Scientist: The target is the X-Tfes XVIPCD domain-containing protein from Stenotrophomonas: MQPTSPSQPQPAAERPETSIPSLSDASNSLHQQALAGVHALDASLGRASDESSQRMAASLTQLARTQGLDRIDHVVLGLPTGQSPRPENIFVVQGALDDPGHLRAHINIEAALQQPVAESLRQIHQLDRQLAASPQQAEPALEEIQRRQMV

The starting design is a 90-residue minibinder: NIMREIRKFIRESFKELRKLIIELAKENSGLEEDIIFKILQRSFNQYFVEMVDEIEKMKLSRRDRRRALRLFKRYFKRKKKEVLEEIFGR

Folding the sequences together gives this model.
């Protein structure tokens, strides 16, 4: 009787389609925060959110996850500097903007905009899998479960 | 001496920010003051984040890093207030 693989097969049509890979709770939270930060930035610049905004938000999520931020409290552009009349970098910040102890990371704006959303999400998914397999994270319980599954 | 160089770096970078802030205020002079203030505040925030990042890149000792960041925050707070008072007439 194969229904023993009783995985509520039917009503699970809750957004399984494809547009977004399965992300960890941490990455989903960062992604929503990155979206909110980018949308606030767009509004402050008088621009409508578009595909570039989606690419930026996904790139910033990847950046934050890679750099170990727990949350994105702010998204800010760098200032035009040197010989560049436009900002070259964009920052994610955890903590108060005026706290020198805040956490921050940055990425080149052009690079962030060139990476498609799907690629950024794929990279985040890969990082989530690596972190979930890390002995440092929940090693005692996780090892027991993985041993039963991997073998 | 390293602190003297850091103070010089901070002063020179803020001098450039001040030019940008004043130019932004003039370019947006047709807007309501609270909107102008939000535009300027964004630039101040961008500058603060970038300067902290630049100071961190200097790879100072923990003591000098703490001193530099504390010095920078005090200087920025004071100078920002001065610039905003200049623009909005207090």
């Amino acid at each position: 009787m194969q229904p023993t693989s009783p995985s509520q097969p039917q009503p699970a049509a809750e957004r399984p389609e494809t547009s977004i890979p399965s992300l960890s709770d941490a990455s989903n939270s960062l992604h929503q925060q990155a979206l909110a930060g980018v949308h606030a930035l767009d509004a402050s610049l008088g621009r409508a959110s578009d595909e570039s905004s989606q690419r930026m938000a996904a790139s910033l999520t990847q950046l934050a996850r890679t750099q170990g931020l727990d949350r994105i409290d702010h998204v800010v552009l760098g200032l035009p500097t040197g010989q560049s009349p436009r900002p070259e970098n964009i920052f994610v910040v955890q903590g108060a903007l005026d706290d020198p102890g805040h956490l921050r990371a940055h990425i080149n704006i052009e690079a962030a905009l060139q990476q498609p959303v799907a690629e950024s999400l794929r990279q985040i998914h890969q990082l989530d899998r690596q972190l979930a397999a890390s002995p440092q994270q929940a090693e005692p319980a996780l090892e027991e479960i993985q041993r039963r599954q991997m073998v | 001496n390293i602190m003297r160089e850091i103070r010089k770096f901070i002063r020179e970078s803020f001098k450039e920010l001040r030019k940008l802030i004043i130019e932004l205020a003039k370019e947006n002079s047709g807007l309501e003051e609270d909107i102008i203030f939000k535009i300027l505040q964004r630039s101040f925030n961008q500058y603060f984040v970038e300067m902290v990042d630049e100071i961190e890149k200097m790879k100072l000792s923990r003591r000098d890093r703490r001193r530099a960041l504390r010095l920078f925050k005090r200087y920025f707070k004071r100078k920002k207030k001065e610039v905003l008072e200049e623009i909005f007439g207090r």

How does it sit?

Colleague: Its second helix lies across the target's strand residues V76, F91, V93 and R104 and the neighbouring loops, while its third helix reaches the loop around the target's P100. The structures are computed, and every effect on binding comes from a calculation on the interface, not from an experiment.

Scientist: The first round is E50D. The binder's E50 touches the target's G78 and F91 and hydrogen-bonds to the L79 backbone.

Colleague: The modelled interaction gets weaker. Aspartate keeps G78 and the hydrogen bond but loses F91, probably because it is too short to reach the ring.

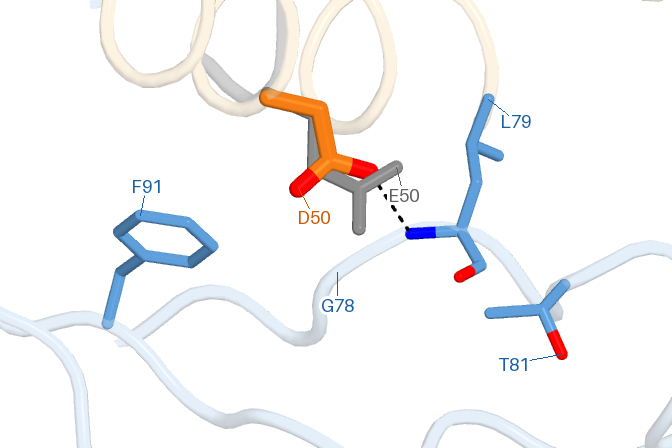
E50D near the target's G78, L79 and F91, with the old side chain gray, the new one orange and target residues blue. The close-ups each come from a single predicted structure, whose polar contacts are dashed; the text goes by what most predictions agree on, which may be fewer bonds.

Scientist: What about R42H? That arginine only grazes the target's S44.

Colleague: Predicted affinity falls sharply. Histidine grazes S44 too, and the binder's V52 gains contact with the target's R104 while D53 stops nestling against it. These shifts hardly explain so large a drop.

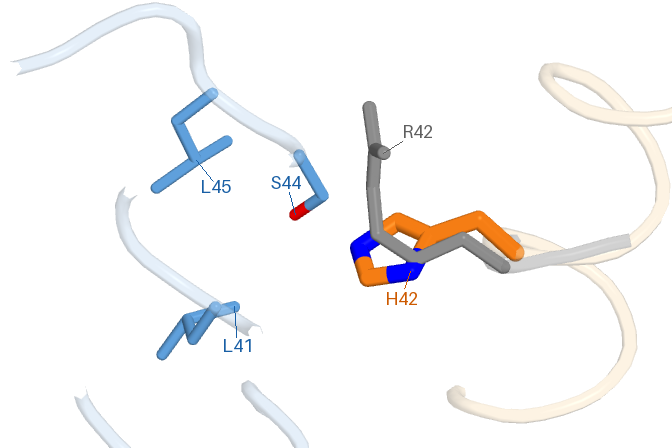
R42H beside the target's L41, S44 and L45.

Scientist: Next is E56N, where the glutamate just brushes the target's R104.

Colleague: That is expected to help, and it becomes the incumbent. N56 settles against R104, as does the binder's V52. A shorter, neutral side chain may fit beside the arginine better, despite giving up an opposite charge.

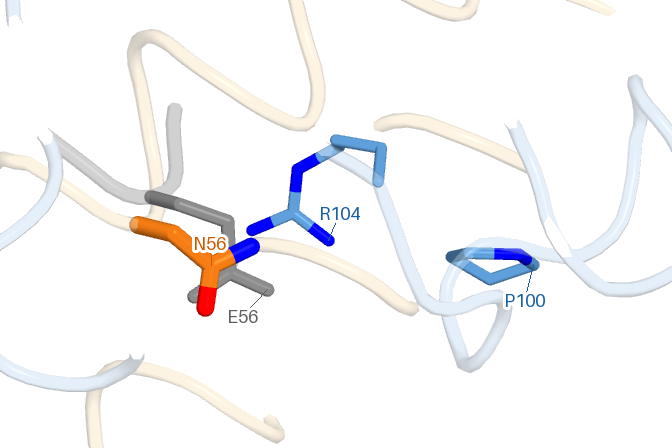
E56N with the target's P100 and R104.

Scientist: The binder's Y47 rests on the target's L79. What does Y47F do?

Colleague: Predicted affinity holds about level, so the incumbent stays. Phenylalanine rests on L79 as well, suggesting that the hydroxyl adds little.

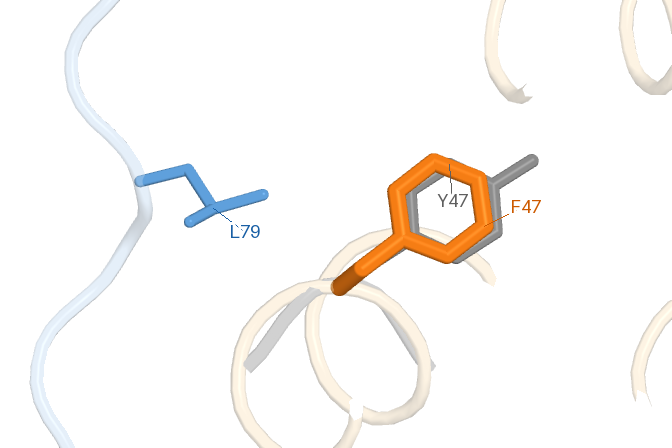
Y47F next to the target's L79.

Scientist: And F48L? The ring lies against the target's L97, D98, P100 and H102.

Colleague: The modelled interaction gets much weaker. Leucine keeps L97 and D98 but loses P100 and H102, and the target's V76 now meets the binder's Q46 instead of V49. A broad, flat ring seems necessary to span this loop.

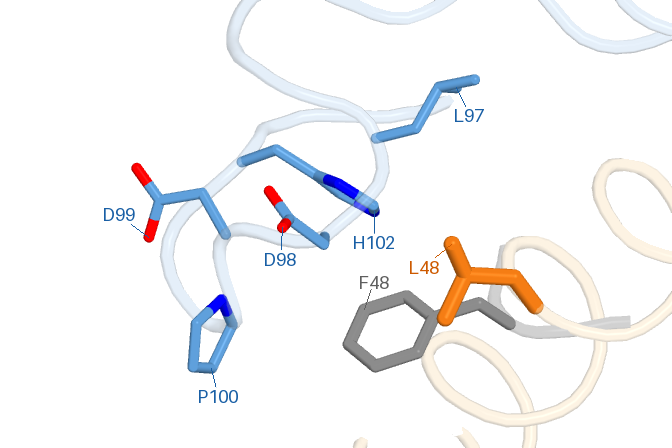
F48L at the target loop from L97 to H102.

Scientist: Then Q41E, at a binder position with no lasting hold on the target.

Colleague: It is expected to make little difference, and is not kept. Glutamate makes no lasting contact either, so its charge probably has little to act on.

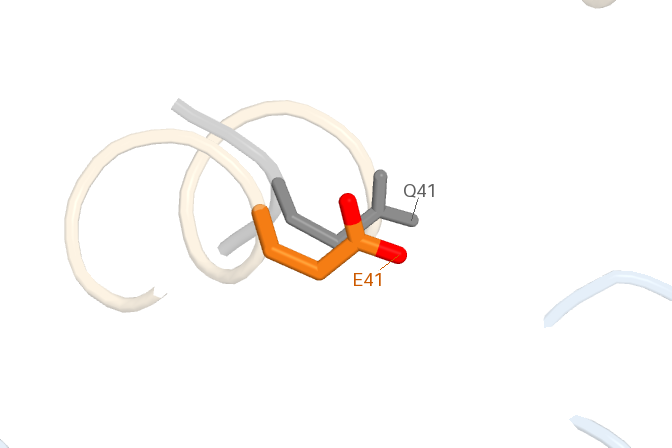
Q41E, with no target residue close enough to be drawn.

Scientist: In the incumbent, V52 touches the target's P100 and R104. How does V52A fare?

Colleague: Predicted affinity drops steeply. Alanine trades those contacts for a backbone hydrogen bond to R104. The binder also loses D53's salt bridge and N56's contact with that arginine, and Q46 replaces V49 against the target's V76. Valine's bulk may hold R104 in place for its neighbours.

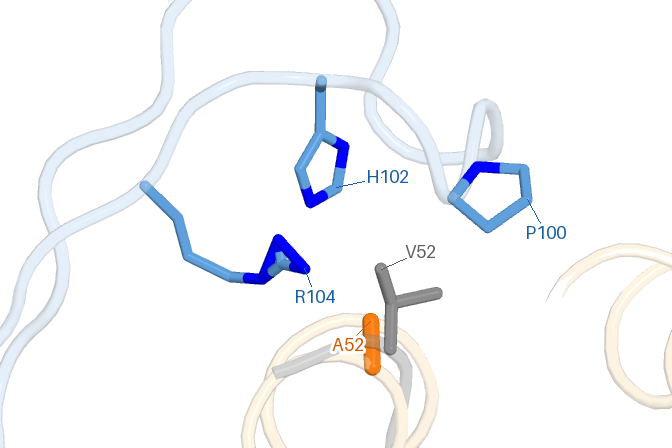
V52A among the target's P100, H102 and R104.

Scientist: Suppose the ring lying along the target's L97 to H102 loop becomes serine, F48S.

Colleague: That is expected to hurt badly. The prediction no longer places the binder reliably, so there are no contacts to read. As with leucine, losing the ring's broad nonpolar surface is the likely cause.

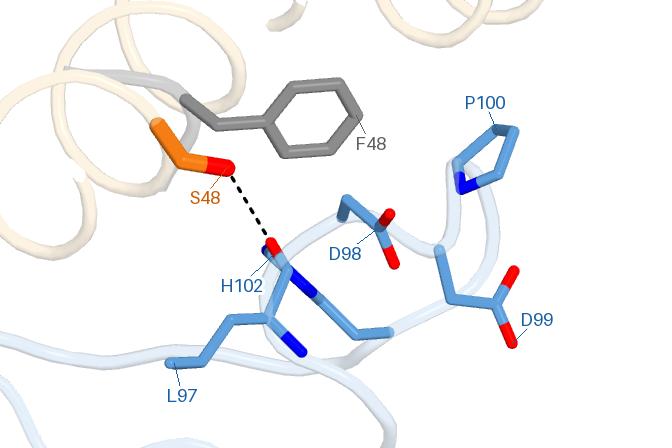
F48S with the target's L97, D98, P100 and H102.

Scientist: K57 makes glancing contact with the target's H106. What happens with K57R?

Colleague: The modelled interaction is essentially unchanged, and lysine stays. Arginine finds no regular partner, which suggests the glancing contact is worth little.

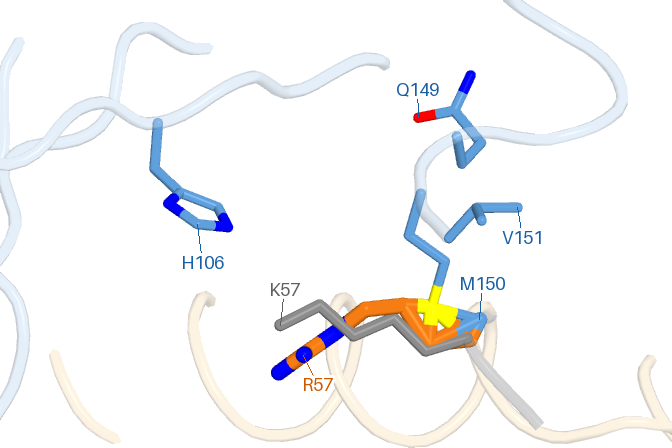
K57R near the target's H106 and V151.

Scientist: Now Y47E, replacing the tyrosine that leans on the target's L79.

Colleague: Predicted affinity falls a long way. Glutamate still touches L79, and the binder's Q46 gains a hydrogen bond to the target's L77 backbone. Since phenylalanine is tolerated, the leucine probably needs a nonpolar cover that a carboxylate cannot supply.

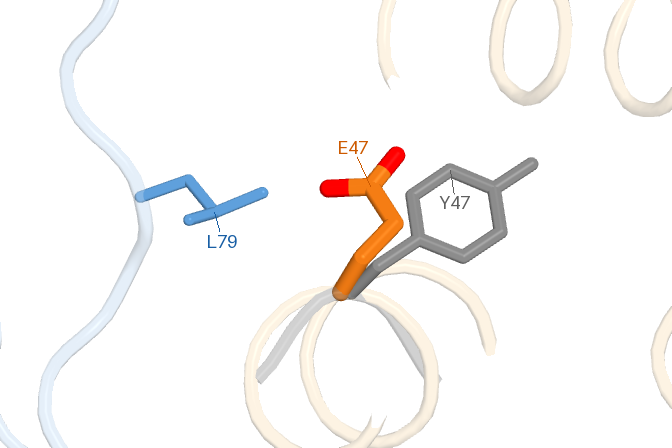
Y47E beside the target's L79.

Scientist: What of D53N? The aspartate touches the target's F91 and R104, forms a salt bridge with that arginine and hydrogen-bonds to H106.

Colleague: The modelled interaction gets far weaker, and the binder's placement becomes uncertain. Asparagine has almost the same shape but no charge, which points to the salt bridge as an anchor.

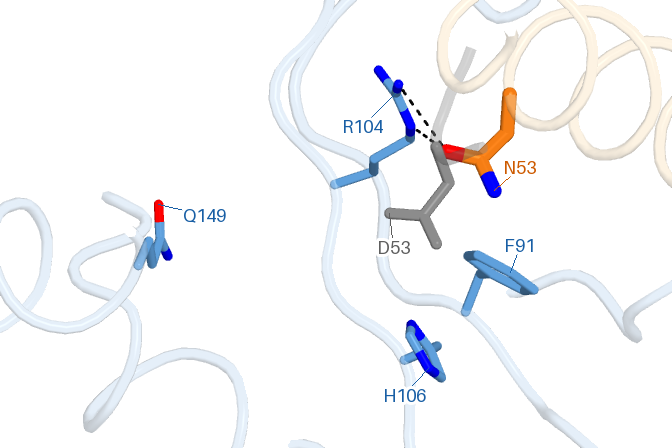
D53N with the target's F91, R104 and H106.

Scientist: Q46N shortens a side chain lying against the target's L77 and L79.

Colleague: It is expected to hurt. Asparagine keeps both contacts and even hydrogen-bonds to the L77 backbone, so the contacts leave the loss unexplained.

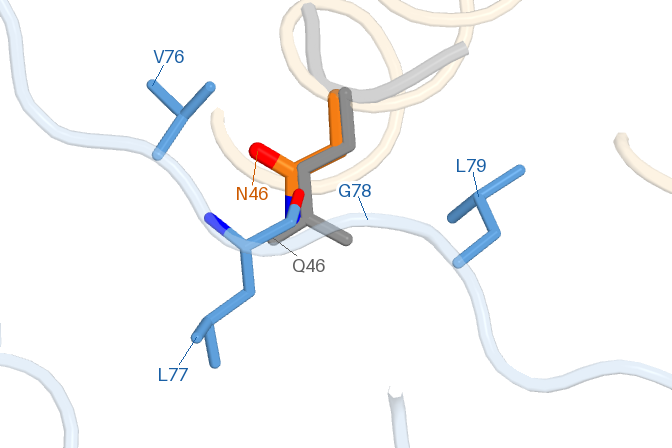
Q46N along the target's V76 to L79.

Scientist: On the third helix, L69 touches the target's P100. What about L69I?

Colleague: Down goes predicted affinity, by a large margin. Isoleucine still touches P100, and the binder's Q46 gains a bond to the L77 backbone, but V52 loses the target's R104 and K73 loses its bond to the D98 backbone. Branching so near the main chain may disturb how the helices sit together.

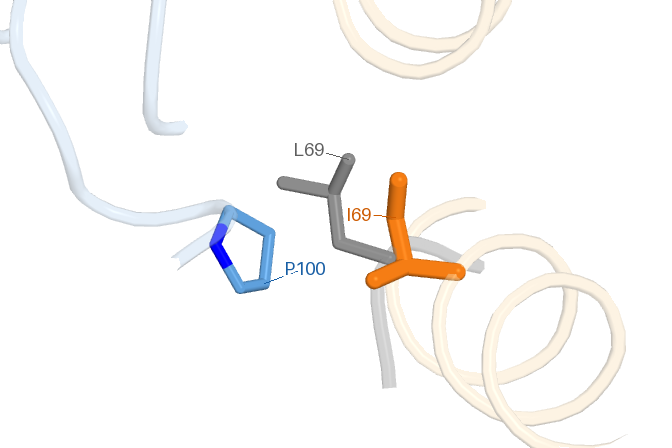
L69I against the target's P100.

Scientist: Next, E50V. In the incumbent, that glutamate hydrogen-bonds to the target's L79 backbone.

Colleague: The modelled interaction gets stronger, so V50 joins N56 in the new incumbent. Valine gives up the hydrogen bond and sits against the target's G78 and F91. Nonpolar contact with that ring seems worth more than the bond, which also fits aspartate's poorer showing.

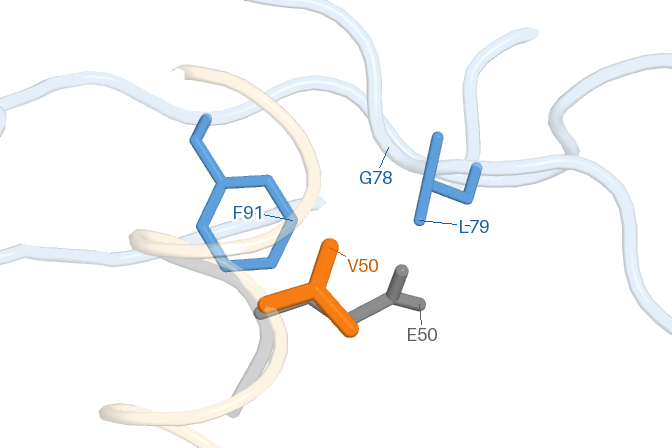
E50V with the target's G78, L79 and F91.

Scientist: K73 hydrogen-bonds to the target's D98 backbone and touches P100. Does K73R change anything?

Colleague: Predicted affinity barely moves, and the incumbent stands. Arginine makes the same contacts, so one long, basic side chain apparently serves as well as the other.

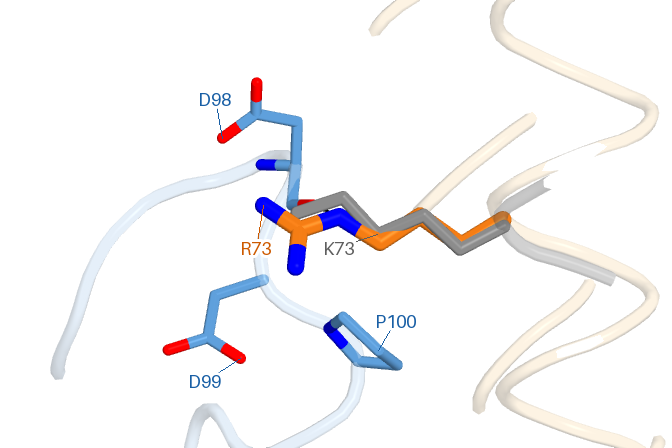
K73R near the target's D98, D99 and P100.

Scientist: And V49H? The valine sits on the target's V76, F91 and V93.

Colleague: That swap is expected to hurt severely, and no dependable binding arrangement emerges. Histidine is probably too large and too polar for this hydrophobic patch.

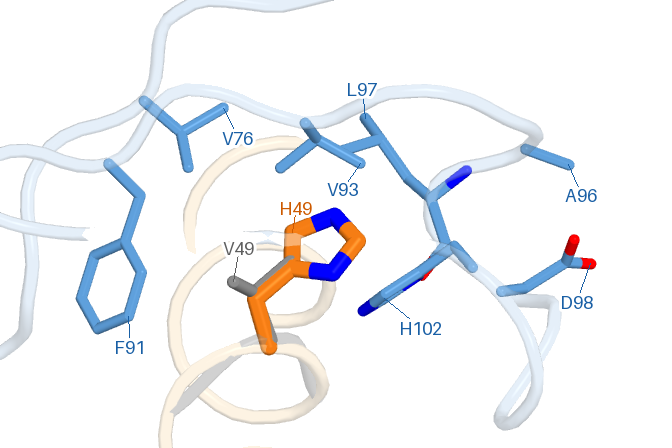
V49H laid onto the earlier design's pose, near the target's V76, F91 and V93.

Scientist: K73D reverses the charge of the lysine that bonds to the target's D98 backbone and touches P100.

Colleague: Predicted affinity rises, and the swap is kept. D73 still touches P100, though the binder's L69 no longer does. The binder's K77 now lies against D98 and takes over the backbone bond. An acid beside an acidic loop seems unpromising, but the shorter side chain may make room for K77, one helical turn away, and help orient it.

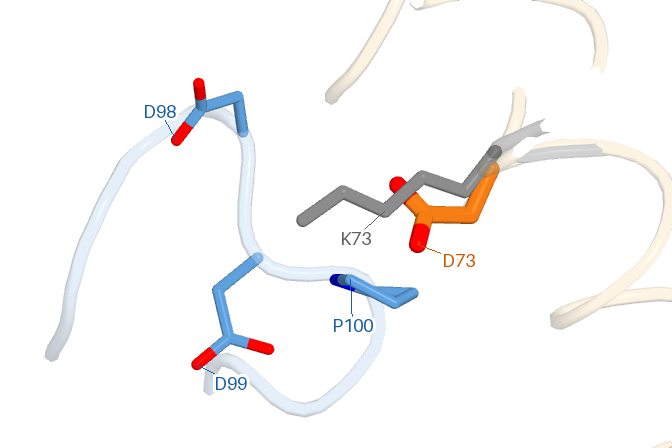
K73D with the target's D98, D99 and P100.

Scientist: Which design comes out best overall?

Colleague: The one carrying E50V+E56N+K73D, with a confidently modelled interface and a much stronger predicted interaction than the start: NIMREIRKFIRESFKELRKLIIELAKENSGLEEDIIFKILQRSFNQYFVVMVDEINKMKLSRRDRRRALRLFDRYFKRKKKEVLEEIFGR

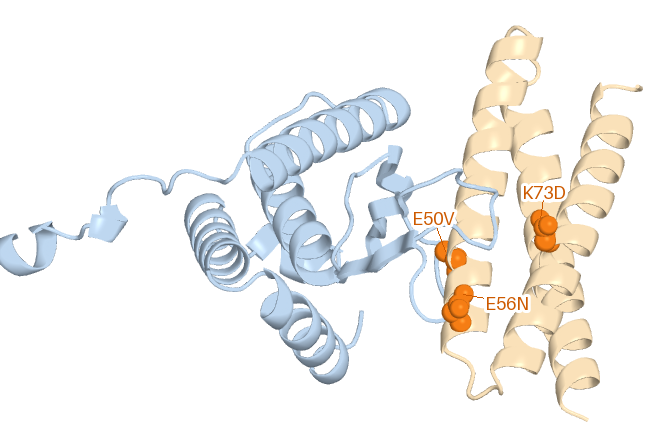
The whole final complex, with the target pale blue, the binder pale orange and side chains that differ from the start as orange spheres.

Scientist: So what does this target want from a binder?

Colleague: The predictions favor a nonpolar core on the second helix: compact valines at 49 and 50 over the target's F91 and its neighbours, phenylalanine at 48 across the L97 to H102 loop, and either tyrosine or phenylalanine at 47 on L79. Around the target's R104, they favor valine at 52, a charged aspartate at 53 and asparagine at 56. On the third helix, they prefer leucine to isoleucine at 69, and aspartate at 73 with K77 reaching the target's D98 backbone.

They argue against shrinking 48 or 52, putting an acid at 47, placing a bulky polar group at 49 or neutralizing 53. R42 and Q46 are also best retained, for reasons that remain unclear, while 41 and 57 tolerate the swaps tried.